Biochemist: The target is an ABM domain-containing protein from Leifsonia shinshuensis.

Target sequence: MSVIVVMKVPVDVDVFMRTLTERADEYERMQALAQAAGGRSHRYATGDGSGFLIDEWTSVDAFKGFFRRDDVVAFMASVGVDTDAERLILIGDAIDSPDRYDLNPAPATARLATTAAPGGASTAP

Starting binder: SRSRLRIFVIPPGEGGRAWPDAMDRAEAEAAESMDPDDPVYVAMRPDDVSPENRALVERVVALARQ

Structural biologist: All structures and outcomes here are computed predictions, untested by experiment.

Biochemist: Round one is W19F. The binder's Trp19, in its first helix, rests against the target's Phe63, Phe67, Arg87 and Ile89. What does a smaller ring do?

Structural biologist: It performs about the same in silico, so the starting design remains the current lead. Phenylalanine keeps those partners and adds the target's Met7, suggesting that either ring suits this largely hydrophobic patch.

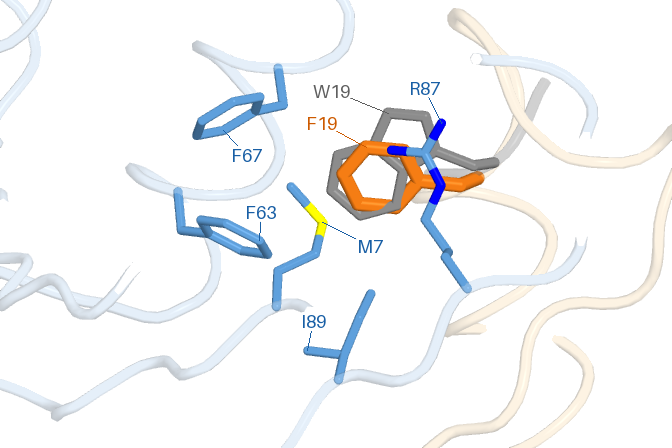
W19F beside target Met7, Phe63, Phe67, Arg87 and Ile89, with the old side chain gray, the new one orange and target residues blue. Here and below, any dashes link polar atoms that lie close in one sampled model; the discussion ignores those that don't recur across predictions.

Biochemist: What about E14Q+D21L? The binder's Glu14 has no consistent partner, while Asp21 forms a salt bridge with the target's Arg68.

Structural biologist: Little changes in silico, and neither is kept. Gln14 grazes the target's Asp84 and Leu21 loses the bridge, which therefore seems dispensable.

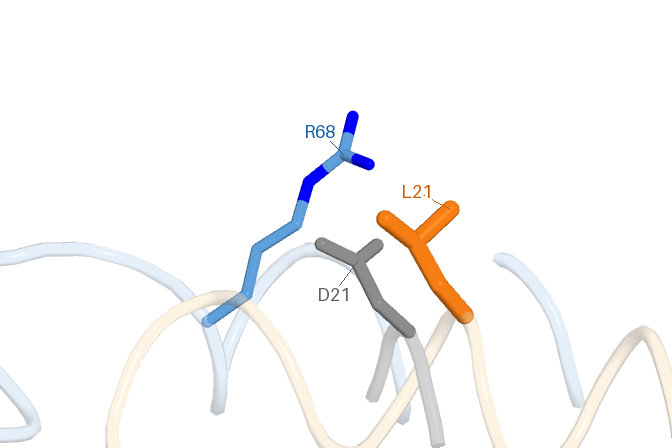
D21L with target Arg68.

Biochemist: And R17P+W19F? This pairs the smaller ring with a substitution at binder Arg17, a loop residue brushing the target's Asp70 and Val73.

Structural biologist: The pair ties with the current lead in silico and is dropped. Pro17 settles against the target's Val73 and Phe19 again reaches Met7, without evident benefit.

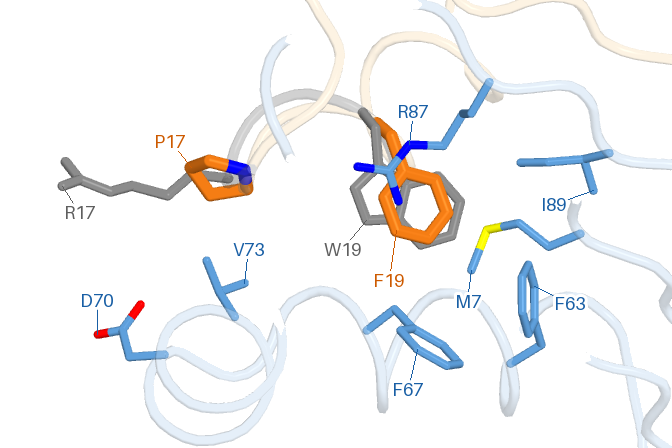
W19F and R17P with target residues including Met7, Phe67 and Val73.

Biochemist: R4K+R17V alters that arginine along with binder Arg4, which skims the target's Ile91, Gly92 and Asp93. Does it matter?

Structural biologist: Not appreciably in silico, so the current lead stands. Lys4 only grazes Ile91, and Val17 finds no lasting partner. Neither arginine appears to contribute much.

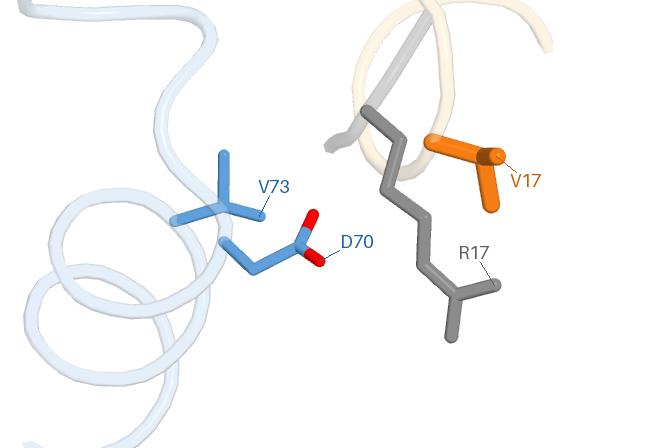
R17V with target Asp70 and Val73.

Biochemist: F8Y+I10Y falls in the binder's first strand. Phe8 and Ile10 make backbone hydrogen bonds to the target's Ile89 and Arg87, and their side chains meet Ile91 and Arg87, respectively. What happens?

Structural biologist: It underperforms in silico and is discarded. The binder cannot be placed reliably, so there are no contacts to interpret. Added bulk or polarity may disturb the strand pairing, but either tyrosine could be responsible.

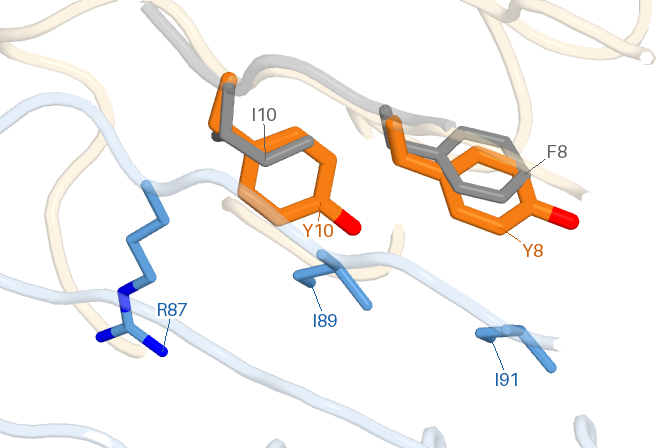
F8Y and I10Y with target Arg87, Ile89 and Ile91.

Biochemist: How about F8Y+V57A? Val57, in the binder's second helix, lightly touches the target's Leu88.

Structural biologist: This also underperforms the current lead in silico. Tyr8 keeps the backbone bond and lies against the target's Ile89 and Ile91, while Ala57 still brushes Leu88, so the contacts offer no explanation. Tyr8 is common to both setbacks, but is never tested alone.

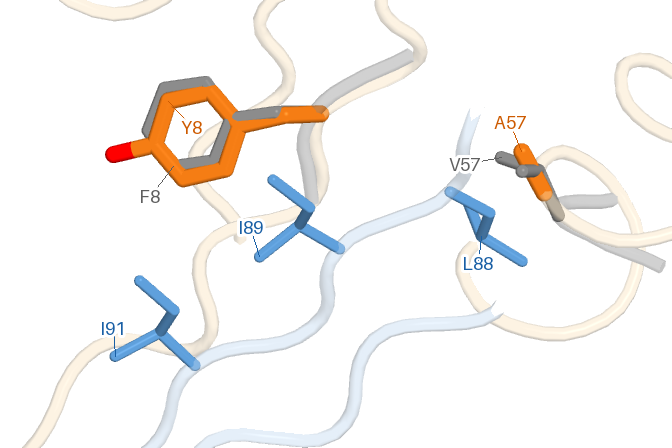
F8Y and V57A with target Leu88, Ile89 and Ile91.

Biochemist: W19F+Y41M revisits the ring against the target's Phe63 and Phe67. Tyr41, in the binder's second strand, has no regular target contact. How does the pair fare?

Structural biologist: It outperforms the starting design in silico and becomes the current lead. Phe19 adds the target's Met7 as before, and Met41 stays off the interface. Since W19F alone was neutral, the gain seems to need Y41M, perhaps through the binder's own packing.

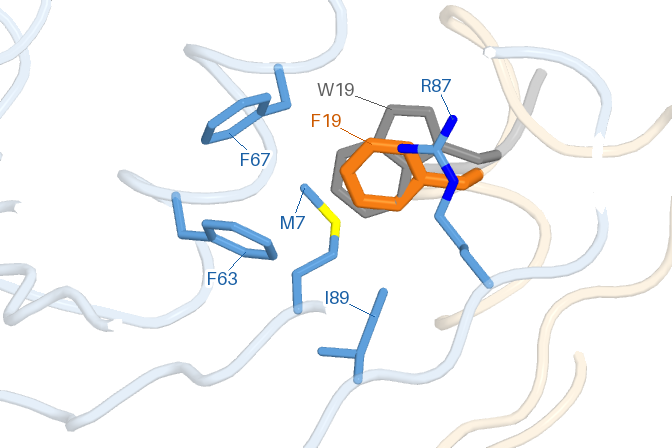
W19F with target Met7, Phe63, Phe67, Arg87 and Ile89.

Biochemist: From there, what does I10V+F19I do? Binder Ile10 lies along the target's Arg87, and Phe19 contacts Met7, Phe63, Phe67, Arg87 and Ile89.

Structural biologist: It underperforms badly in silico and is set aside. Val10 retains just the backbone bond, and Ile19 touches only Arg87. A short, branched side chain probably cannot span the hydrophobic patch, though both substitutions may contribute.

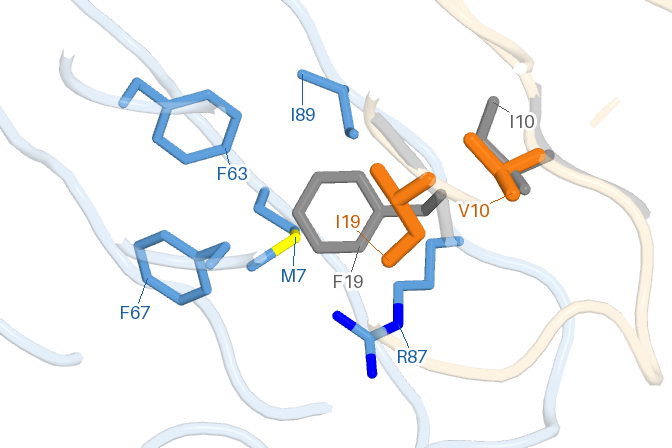
F19I and I10V with target residues including Phe63, Phe67 and Arg87.

Biochemist: Next is P20A+V57R. Pro20, in the binder's first helix, leans on the target's Lys64 and Arg68, and Val57 grazes Leu88. What is the outcome?

Structural biologist: In silico it underperforms by a wide margin, leaving the current lead in place. Ala20 keeps both partners, but Arg57 loses touch with the target, and Phe19 slips off the target's Met7. Lost proline rigidity or a poorly accommodated charge might be the cause.

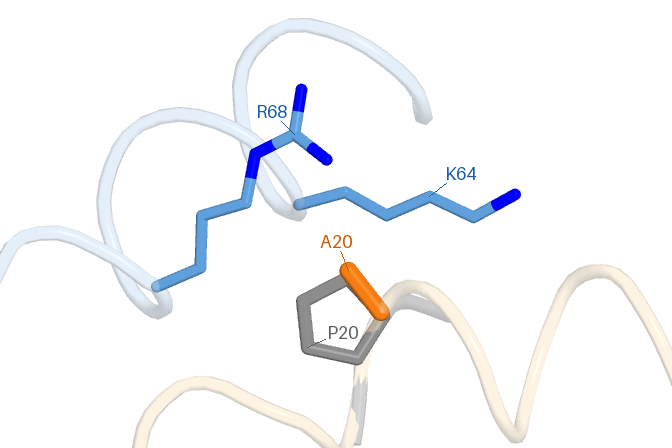
P20A with target Lys64 and Arg68.

Biochemist: And R17W+F19M? In the current lead, Arg17 touches the target's Arg68 and forms a salt bridge with Asp70, while Phe19 covers the hydrophobic patch.

Structural biologist: That underperforms in silico and is not kept. Trp17 lies against the target's Asp70 and Val73, and Met19 holds the patch except for Met7. A flexible chain may fill it less well than a ring, although the tryptophan could also be costly.

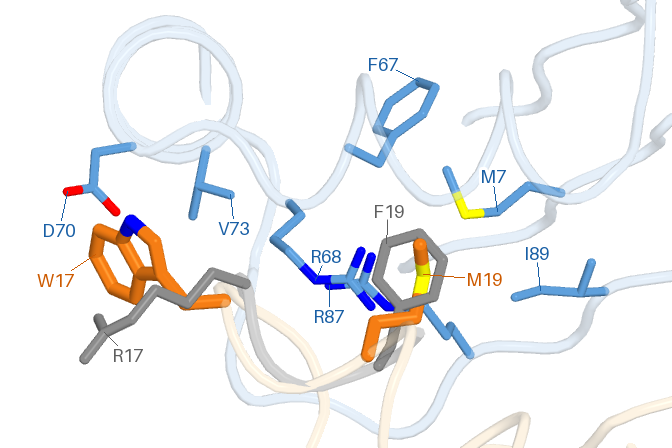
F19M and R17W with target residues including Met7, Phe67, Asp70 and Val73.

Biochemist: F19R+V57F replaces the binder's ring on that patch and its valine near the target's Leu88. Where does it land?

Structural biologist: Far behind: it underperforms heavily in silico, with no dependable binding arrangement, and is dropped. A positive charge among hydrophobic residues and beside the target's Arg87 is plausibly unfavorable, but Phe57 might also crowd its surroundings.

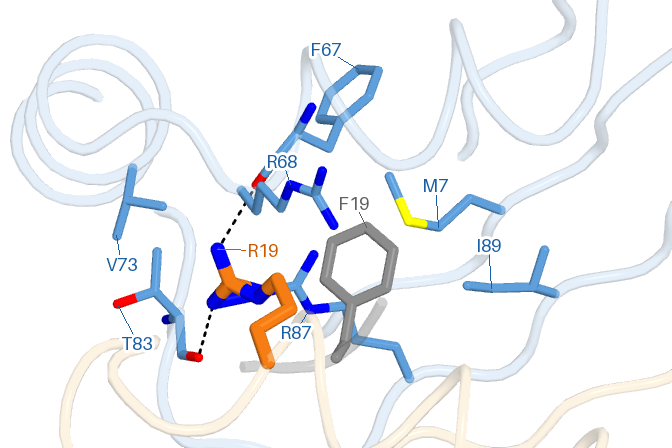
F19R with target residues including Met7, Phe67, Arg87 and Ile89.

Biochemist: What about V49N alone? This binder loop valine only brushes the target's Glu86.

Structural biologist: It underperforms sharply in silico, so valine stays. Asn49 brushes Glu86 too, leaving the drop unexplained by contacts. Valine may support the loop that presents the binder's Ser50 for hydrogen bonding to Glu86.

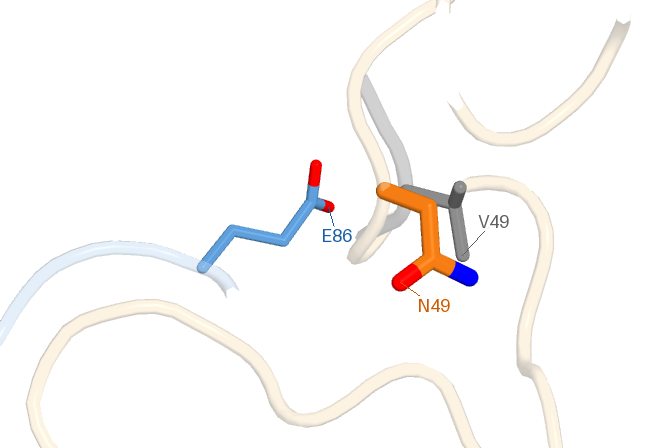
V49N with target Glu86.

Biochemist: Now R17P by itself, replacing the binder arginine that touches the target's Arg68 and pairs with Asp70. What follows?

Structural biologist: It outperforms the current lead in silico and takes its place. Pro17 only skims those residues, but the binder's Gly15 gains a backbone hydrogen bond to the target's Arg87, and Phe19 reaches Lys64 while leaving Met7. Proline may steady the loop. It was neutral alongside W19F before Met41 arrived, so context seems to matter.

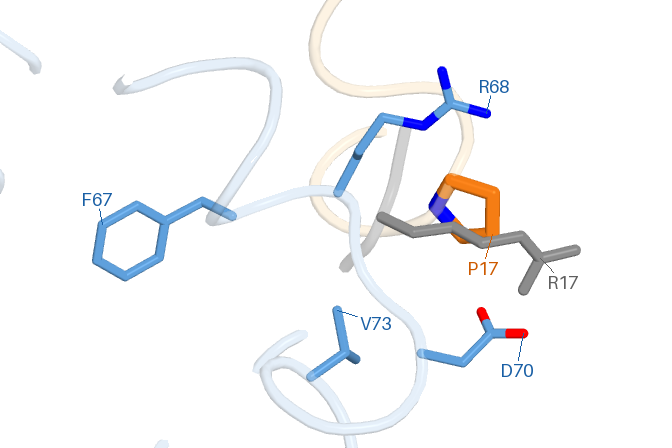
R17P with target Phe67, Arg68, Asp70 and Val73.

Biochemist: How does I10S fare? Binder Ile10 now holds the target only through its backbone bond to Arg87.

Structural biologist: It greatly underperforms in silico and is rejected. Ser10 keeps that bond and even nestles against Arg87, but the binder's Arg6 and Phe8 lose side-chain contact with the target's Ile91, and Gly15 loses its hydrogen bond. Isoleucine's shape and preference for strands may keep this segment aligned.

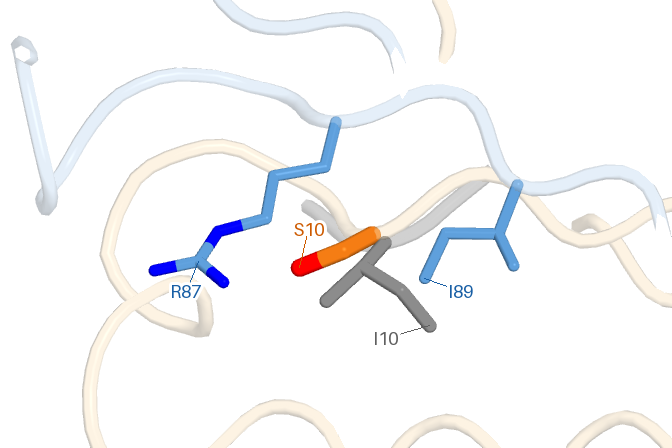
I10S with target Arg87 and Ile89.

Biochemist: And G15S+E52A? The binder's Gly15 bonds to the target's Arg87, while Glu52, in the second helix, forms a salt bridge with the target's Lys8 but sits near negatively charged Asp48.

Structural biologist: The result is level in silico, and neither carries forward. Ser15 hydrogen bonds to the target's Arg87 and the backbone of Thr83 and Ala85, and touches Asp84. Ala52 sheds both attraction and repulsion, and the binder's Gly13 loses its bond to Asp84. Gains and losses may cancel.

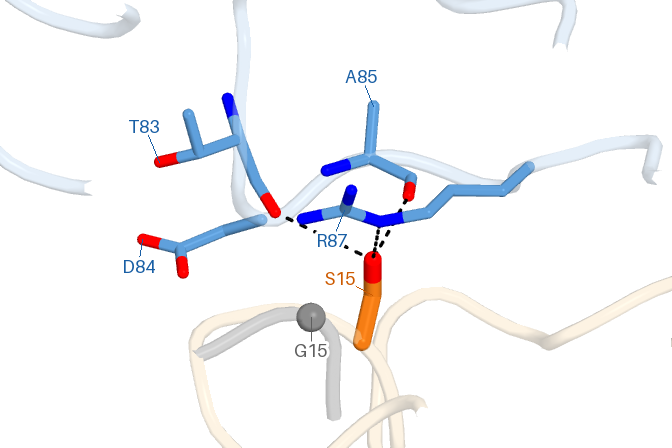
G15S with target Thr83, Asp84, Ala85 and Arg87.

Biochemist: What of M34L+V60I? Met34 is a binder loop residue without a stable target contact, and Val60, in the second helix, meets the target's Leu90.

Structural biologist: The pair outperforms the current lead in silico and is adopted. Leu34 stays off the interface, Ile60 keeps the Leu90 contact, and the binder's Ile7 now joins it. The larger side chain may tighten this hydrophobic cluster, though the two substitutions cannot be separated.

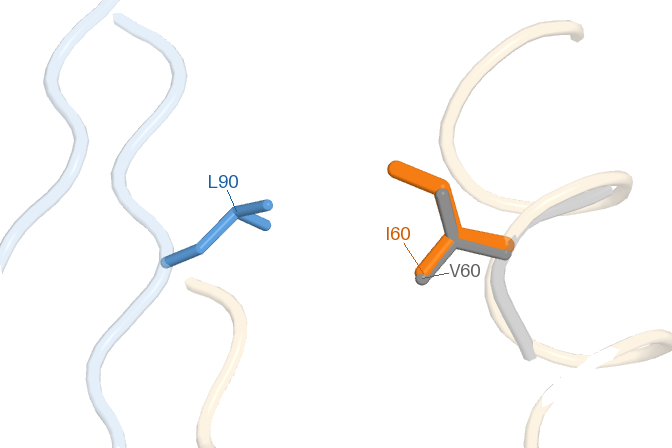
V60I with target Leu90.

Biochemist: Which design is best overall?

Structural biologist: That one, carrying R17P+W19F+M34L+Y41M+V60I. It far outperforms the starting design in silico, with a confidently predicted interface.

Its sequence is: SRSRLRIFVIPPGEGGPAFPDAMDRAEAEAAESLDPDDPVMVAMRPDDVSPENRALVERIVALARQ

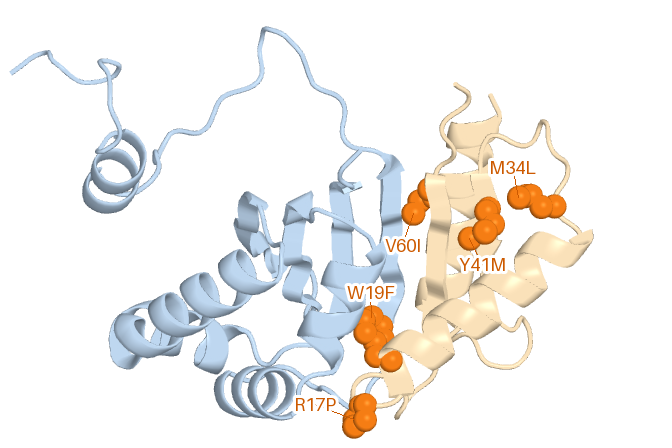
The final complex, with the target pale blue, the binder pale orange and side chains that differ from the start as orange spheres.

Biochemist: So what does this target want from a binder?

Structural biologist: The predictions favor a strand that pairs with the target's own, with backbone bonds from binder Arg6, Phe8 and Ile10 to target Ile91, Ile89 and Arg87. They favor an aromatic ring at binder position 19, joined by Met23, over the target's Phe63, Phe67 and Ile89 patch, with proline in the preceding loop at 17. Hydrophobic side chains at binder positions 7, 56 and 60 cover the target's Leu88 and Leu90. Among the polar contacts, binder Asp24 pairs with target Lys64, and binder Ser50 and Asn53 hydrogen bond to target Glu86.

The predictions argue most clearly against serine at binder position 10 and asparagine at 49. Less certainly, since these came in pairs, they disfavor nonaromatic residues at 19, tyrosine at 8, and replacing Pro20 or Val57. Extra contacts alone do not ensure better predicted binding, and residues that hardly reach the target can still matter, probably by shaping the binder.